A binder for this site on the Cryobacterium heme-binding protein had to satisfy two kinds of chemistry at once. Aromatic and aliphatic side chains formed a nonpolar patch, while arginines, carboxylates and an asparagine lay around it. Covering nonpolar surface is generally favorable, but any polar group that loses its water in the process needs a new partner.

The target sequence: MTEQQPYAVVGNNDGFELRRYPEHLVAEVITTGPFEDAGNRAFRYLFAYISGENSVRQKVAMTAPVVQAEASTKIAMTAPVVQEAVGGKPGDPGEKGAFRVAFVLPTGLTIETAPQPTSPQVRLRSIPGSLTAAVRYRGRWDEAGYARHLELLRGAIAASGFTAWGEPRFARFDPPFMPSFLRRNEVLLDIVPTEAETRP

The starting design, a 65-residue minibinder: SAMEAELQQVRADYAQYRQMLGILYPDALEPDASDEGRADFAENMELIDAKERRALQEVYDKYLQ

The predicted pose of the binder on its target:
């Protein structure tokens, strides 16, 4: 069973779940192509990284025997896999676009301790902790479904006294043997409380 | 045995990698999948298979000379 990215549920609003995500590390690739194909195109680079196309930093012993680090190591996968459009709005269905696809790395890895990618296509990025609105839905994963649920999520956020910021993200959880109508998908947006104007 | 335990671990790791590919692109098997998408999925699946074969061979080489 794949490890799940941790978060705390801190509220339930009409139309979304309110979550607190801790700071975490991702390995990411930017790829071009249709929305539905971005994960498949990114896979070979991310798979290469987690399965050994990396270099492990050597420890320098200060008070203990020197421990030689292996030249590379395998990294466990964590669900979900996250995708976001680069540079703004998702494109029209079926049109090519640029997407950032990311594997969330296991808890405990930091940008200083994680094995370094050997491929220039793979970049490590530390993601700050966030307050996040999430909507989960079942069904076939496609750009039209994503766009529809993103629109619903934006409306629900605005109605609940929060302001969305940053890029929306799309997350997937279920393996391919799950029938498409049962598959779980999530749309996520980081939020802050909408500041009330203070009058003197 | 130690060898059997290592072989089982390799197979479990690679089963997980196949699961993740399917999570990333489950629609390769749908009737309306693009030809490019199907080919990329098949290529990624073969990449996983080839790497698993190498990993299994490394375990055999370690224990069987």
């Amino acid at each position: 069973m794949t490890e799940q990215q941790p978060y705390a549920v801190v509220g339930n609003n009409d139309g979304f779940e309110l979550r607190r995500y801790p700071e975490h590390l991702v390995a990411e690739v930017i790829t071009t192509g249709p929305f539905e194909d971005a994960g498949n195109r990114a896979f070979r680079y991310l798979f290469a990284y987690i399965s050994g196309e990396n270099s492990v930093r050597q420890k320098v012993a200060m008070t203990a025997p020197v421990v030689q680090a292996e030249a590379s190591t395998k990294i466990a996968m964590t669900a979900p896999v996250v995708q976001e459009a680069v540079g703004g709005k998702p494109g029209d269905p079926g049109e090519k676009g640029a997407f950032r696809v990311a594997f969330v790395l296991p808890t405990g890895l930091t940008i200083e301790t994680a094995p370094q990618p050997t491929s220039p296509q793979v970049r490590l990025r530390s993601i700050p902790g966030s307050l996040t609105a999430a909507v989960r839905y079942r069904g076939r994963w496609d750009e039209a479904g994503y766009a529809r649920h993103l629109e619903l999520l934006r409306g629900a956020i605005a109605a609940s006294g929060f302001t969305a910021w940053g890029e929306p993200r799309f997350a997937r959880f279920d393996p391919p043997f799950m029938p498409s109508f049962l598959r779980r998908n999530e749309v996520l947006l980081d939020i802050v409380p909408t500041e009330a104007e203070t009058r003197p | 045995s130690a060898m059997e335990a290592e072989l089982q671990q390799v197979r479990a790791d690679y089963a997980q990698y196949r699961q993740m590919l399917g999570i990333l692109y489950p629609d390769a098997l749908e009737p309306d999948a693009s030809d490019e998408g199907r080919a990329d999925f098949a290529e990624n699946m073969e990449l996983i298979d080839a790497k698993e074969r190498r990993a299994l061979q490394e375990v055999y080489d370690k224990y069987l000379q």

Every structure and outcome here came from a computed prediction of the interface, and none from an experiment. The binder met the target with two helices and the loop between them. Each mutant was compared with the parent sequence, meaning the best design up to that point.

L24F, at the end of the binder's first helix, was superior by the score. The leucine had rested against target G39, F43, V81 and F103. Phenylalanine gave up F103 but kept the others and reached target L46, M77 and V101, while its backbone still hydrogen-bonded to target R172. Binder I23 also gained contact with target P175. The larger ring probably filled this nonpolar pocket more completely, and the mutant became the parent sequence.

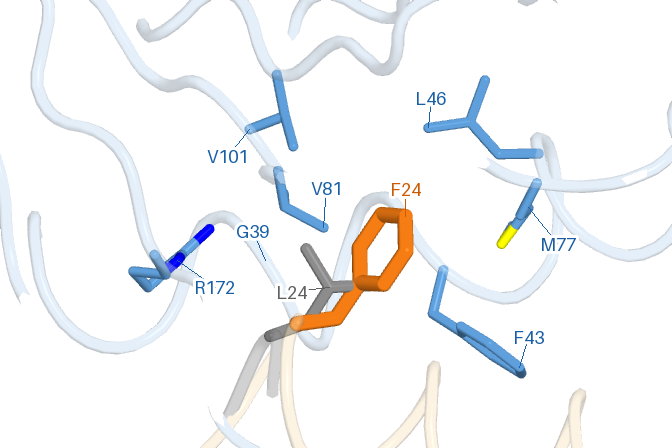
L24F among target F43, L46, M77, V81 and V101, with the old side chain in gray, the new one in orange and target residues in blue. Each close-up shows one of several predicted models, with close polar atoms joined by dashes; the text goes by what most predictions agree on, which may be fewer bonds.

Q16H, in the first helix, left predicted affinity about the same. Glutamine had only grazed target M1, T2 and M77, whereas histidine lay against T2 and hydrogen-bonded to it. Binder K51 traded its packing against target S51 for a salt bridge with target E53. A hydrogen bond at the edge of an interface competes with water, which may explain why it added little. The mutation was not kept.

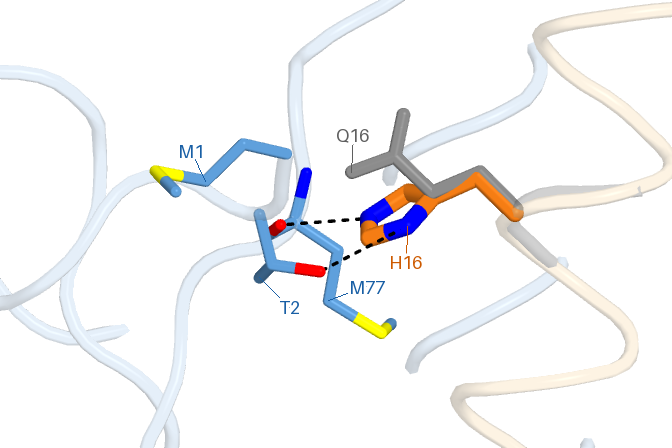
Q16H beside target M1, T2 and M77.

G37Q, in the second helix, was predicted to boost binding. Glycine had scarcely reached target N40, but glutamine formed a hydrogen bond with target D37, and binder D27 came into contact with target E36. An amide is a suitable donor for a carboxylate, and replacing glycine generally steadies a helix, so either effect could have contributed. G37Q was carried forward.

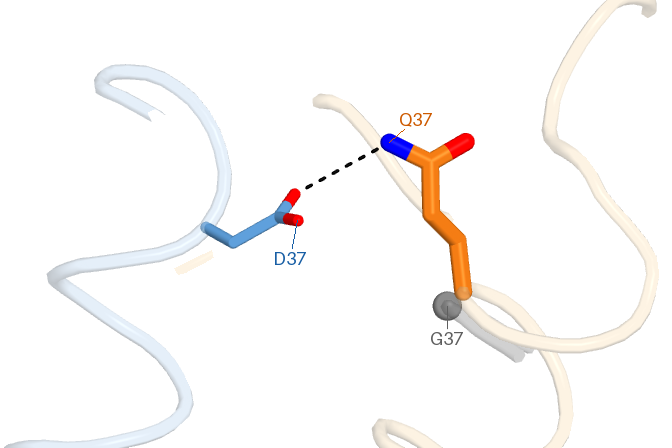
G37Q with target D37.

P26Y, in the binder's loop, was strongly disfavored by the calculation. Proline had sat against target W141 and R172; tyrosine kept W141 but exchanged R172 for target R183. Contacts shifted elsewhere too: binder I23 lost target P175, and binder Y25 left target D37 and touched target F43. Binder Y17 gained a hydrogen bond to the backbone of target I50. The compact, rigid proline may have held the loop in a shape its neighbors depended on, and it stayed.

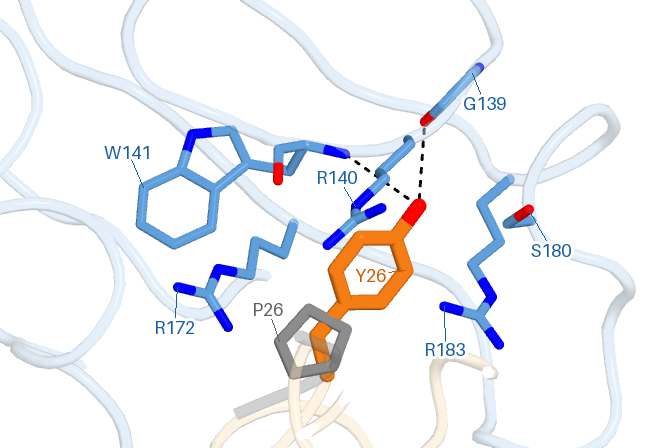
P26Y near target R140, W141, R172 and R183.

F24N made a far poorer predicted binder. Asparagine still touched target G39, F43 and V81, but no longer reached L46 or V101, and binder K51 lost its hydrogen bond to target S51. The mutation probably carried two costs, leaving part of the pocket empty and burying an amide among groups that could not replace its water.

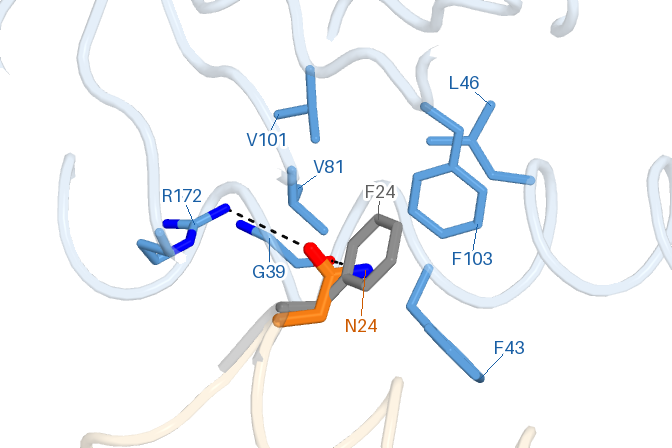
F24N amid target G39, F43, L46, V81 and V101.

With F24H, predicted affinity also fell steeply. Histidine contacted target G39, F43 and F103 and made a backbone hydrogen bond to target R172, but lost the phenylalanine's contacts with L46, V81 and V101. Binder I23 parted from target P175. A flat ring alone appeared insufficient, presumably because imidazole is smaller and much more polar than a phenyl group. The parent sequence retained F24.

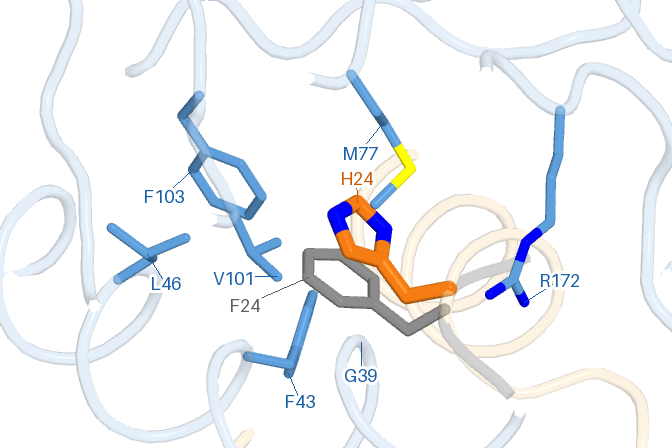
F24H amid target G39, F43, L46, V101, F103 and R172.

Q16D was about level with the parent sequence by the score. Glutamine had brushed target T2 and M77, and aspartate made only a glancing contact with target M1. Taken with the histidine result, this suggested that binder position 16 was too peripheral for its polar chemistry to matter much. Glutamine remained.

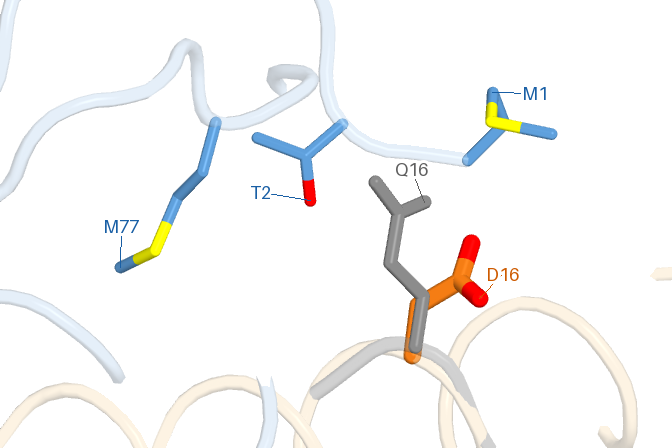
Q16D near target M1, T2 and M77.

Y25S+D40E, changing the loop and the second helix together, was favored by the calculation. Tyrosine had lain across target E36, D37 and N40, hydrogen-bonding to D37. Serine instead hydrogen-bonded to both the side chain and backbone of target N40. At binder position 40, aspartate's backbone hydrogen bond to that asparagine gave way to a glutamate that lay against it and formed a salt bridge with target R41. Binder E36 also paired with R41, and binder Q37 gained a backbone hydrogen bond to target N40, although binder D27 now sat near the like charge of target E36. Better polar pairing was a plausible explanation, but neither mutation could be credited alone. Both entered the parent sequence.

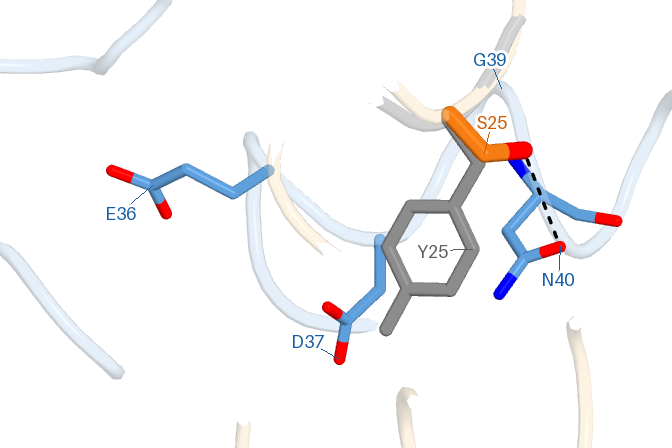
Y25S with target E36, D37, G39 and N40.

L21A, in the first helix, made no appreciable difference to predicted binding. Leucine had touched target F43, and alanine still did. The rest of the leucine side chain therefore seemed to contribute little, even beside an aromatic ring. The mutation was not adopted.

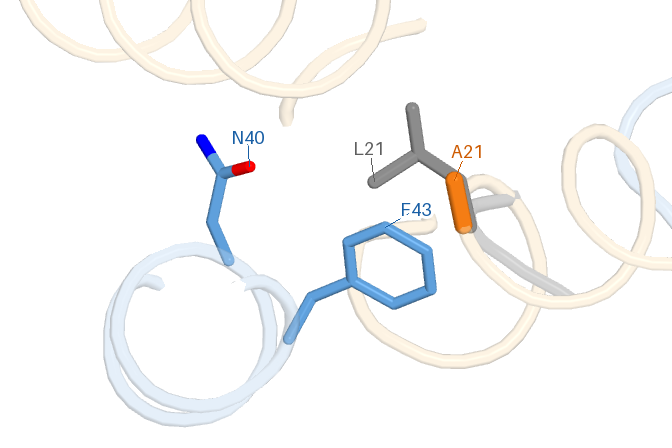
L21A beside target N40 and F43.

Y14H, earlier in the same helix, was neither favored nor disfavored. Tyrosine had leaned on target F47, whereas histidine found no consistent partner, and binder K51 lost its hydrogen bond to target S51. These losses did not explain the neutral result, though other binder residues may have covered F47 well enough. Tyrosine stayed.

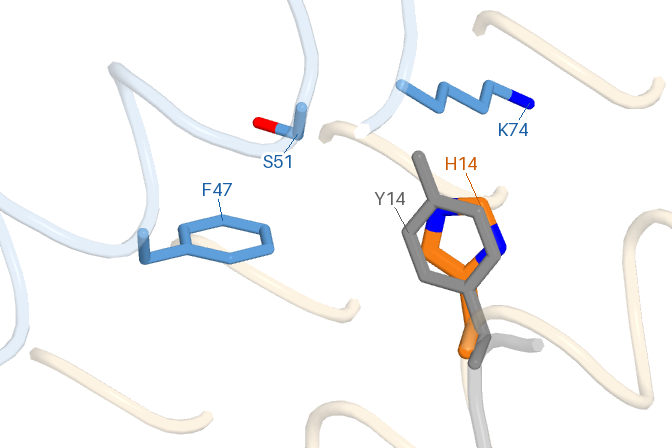
Y14H near target F47, S51 and K74.

D27K reversed a charge in the loop, and predicted affinity rose. Aspartate had formed a salt bridge with target R140 while lying close to the negative target E36. Lysine inverted that arrangement, pairing with E36 and lying near the positive R140. The binder's own E36 lost its salt bridge with target R41. Because each residue at position 27 met both an attraction and a repulsion, the contacts alone did not settle the preference. Perhaps the long, flexible lysine could place its charge more comfortably. D27K was carried forward.

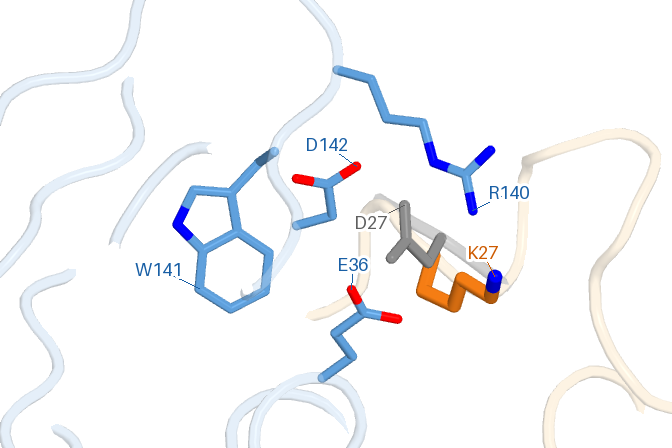
D27K with target E36, R140, W141 and D142.

Q37T was an equivalent predicted binder. Threonine reproduced both the hydrogen bond to target D37 and the backbone hydrogen bond to target N40, and binder E30 gained a salt bridge with target R140. Hydrogen bonding thus appeared to matter more here than side-chain length. The parent sequence kept glutamine.

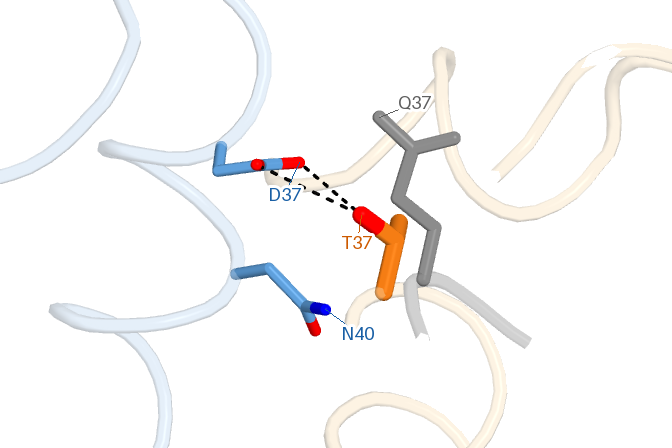
Q37T beside target D37 and N40.

D32E, in the loop, left predicted affinity essentially unchanged. Either acid formed a salt bridge with target R140, and in the mutant binder E30 paired with that arginine as well. The flexible arginine could probably accommodate either length, and a further acidic partner seemed to add little. Aspartate was retained.

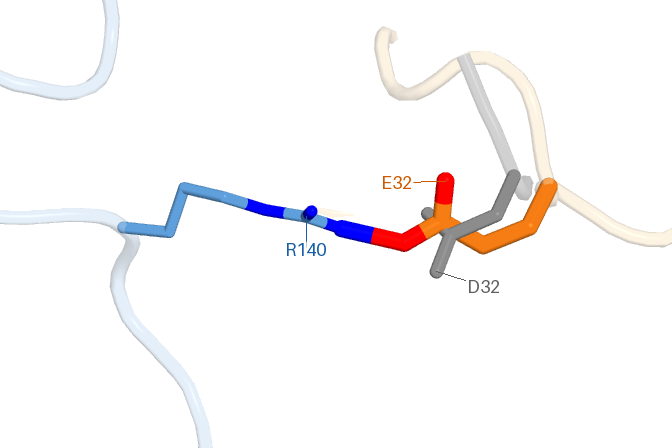
D32E with target R140.

I23V, near the end of the first helix, was comparable by the score. Like isoleucine, valine contacted target V81, R172, F173, D174 and P175 and made a backbone hydrogen bond to R172. Target M77 lost contact with binder Y17 and gained it with binder F24. Both branched side chains apparently fitted this surface, and the parent sequence was left as it was.

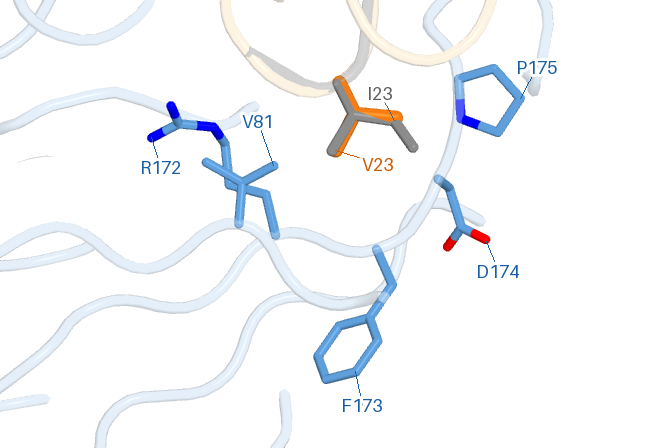
I23V against target V81, R172, F173, D174 and P175.

Y14A+L47Y, with one mutation in each helix, was predicted to diminish binding. Alanine lost the contact that binder Y14 had made with target F47. At binder position 47, leucine had touched target R44, and tyrosine extended this to target F47 and A48. Binder K51 no longer rested against target S51. The tolerance of Y14H hinted that the bulky new tyrosine might be responsible, but alanine is not histidine, and neither mutation was tested alone. Both were set aside.

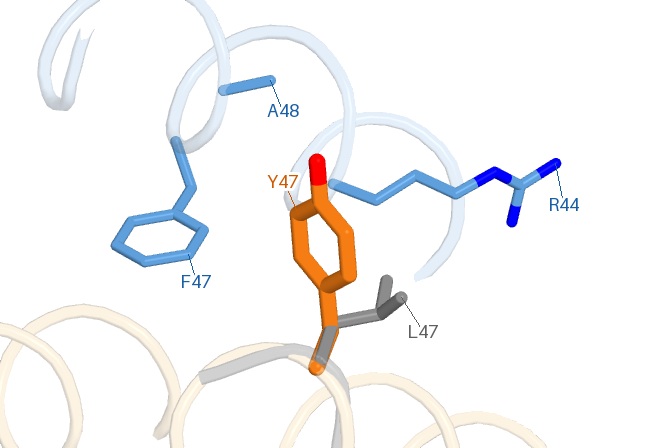
L47Y near target R44, F47 and A48.

F24G was inferior by the score. Glycine preserved the backbone hydrogen bond to target R172 but lost the packing against target G39, F43, L46, V81 and V101. Binder M20 picked up a contact with target F103. The drop was less severe than with asparagine or histidine, which suggested that a polar occupant might cost more than a vacant pocket, although those mutants had been compared with an earlier parent sequence. Phenylalanine stayed.

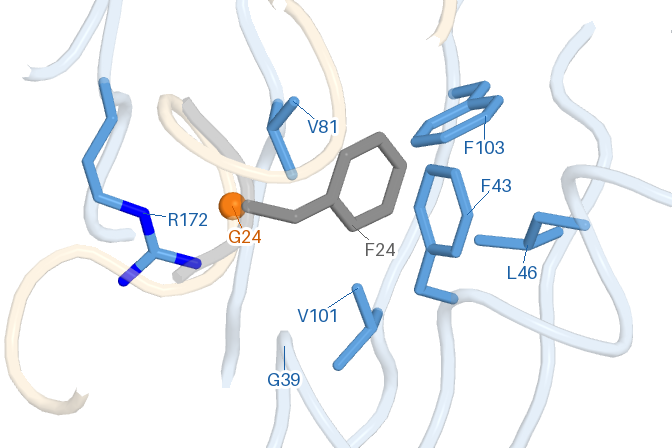
F24G amid target G39, F43, L46, V81, V101 and R172.

L21M gave a poorer predicted binder. Methionine kept the leucine's contact with target F43 and also reached target N40. Since alanine had been tolerated here, the extra reach was a possible cause: methionine may have crowded an asparagine that several binder residues used for hydrogen bonding. The mutation was dropped.

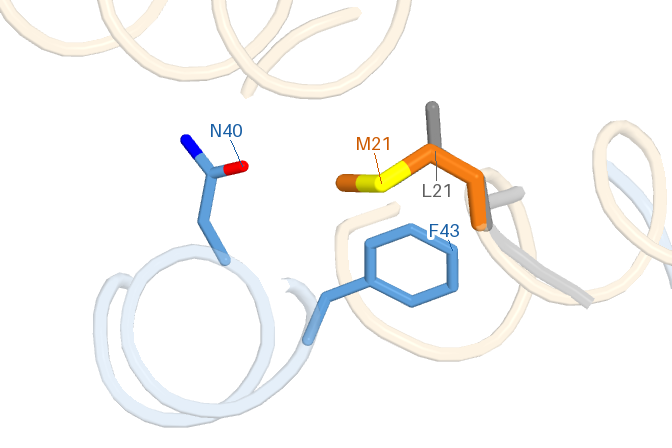
L21M beside target N40 and F43.

With K27R, predicted binding held steady. Arginine kept the lysine's salt bridge with target E36 and its closeness to target R140, and added contact with target W141. Binder F24 gained a hydrogen bond between its backbone and that of target N40, and binder E36 regained its salt bridge with target R41. These additions brought no evident benefit, so the shared positive charge and long reach were probably what counted. Lysine remained.

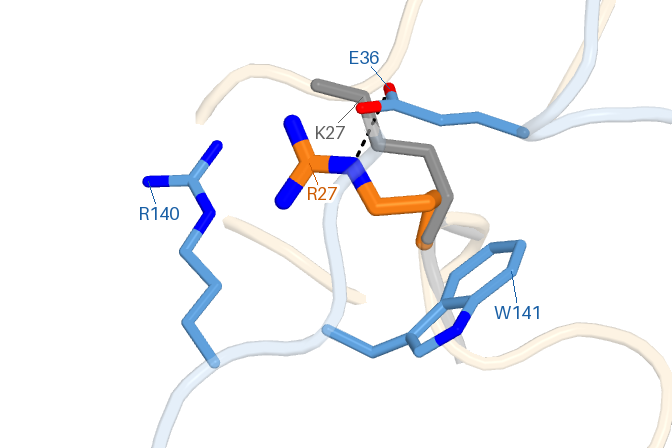
K27R with target E36, R140 and W141.

The best design of the series carried L24F+Y25S+D27K+G37Q+D40E. It was a far better predicted binder than the starting design, and its interface was modelled with confidence.

Its sequence: SAMEAELQQVRADYAQYRQMLGIFSPKALEPDASDEQRAEFAENMELIDAKERRALQEVYDKYLQ

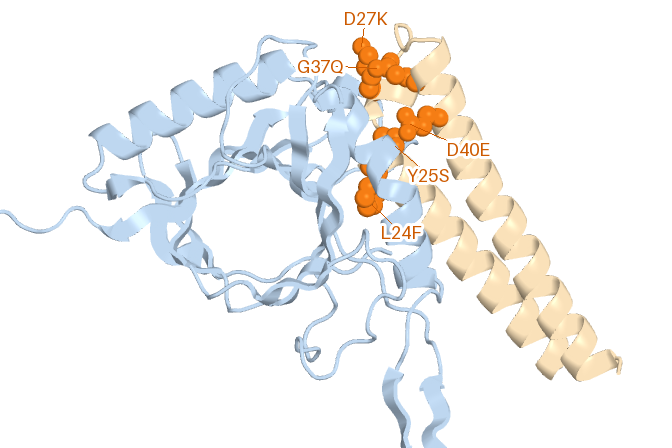
The whole final complex, with the target in pale blue, the binder in pale orange and the side chains that differ from the start as orange spheres.

The predictions favored a large, nonpolar ring at binder position 24, seated among target G39, F43, L46, V81 and V101. Beside it, they accepted either isoleucine or valine at position 23 and much preferred proline to tyrosine at 26, with the backbone of positions 23 and 24 hydrogen-bonded to target R172. Binder Y17, M20 and I48 covered more of the nonpolar patch around target F43, F47 and M77, though they were never varied. Binder positions 14 and 16 tolerated the single mutations tried.

Around that patch, the calculation favored matched polar partners: glutamine or threonine at binder position 37 for target D37, lysine or arginine at 27 for target E36, and serine at 25 together with glutamate at 40 for target N40 and R41. Either acid at binder position 32 served target R140. The binder changes to avoid, by these predictions, were a polar or absent side chain at 24, tyrosine at 26, methionine at 21, and the combination of alanine at 14 with tyrosine at 47.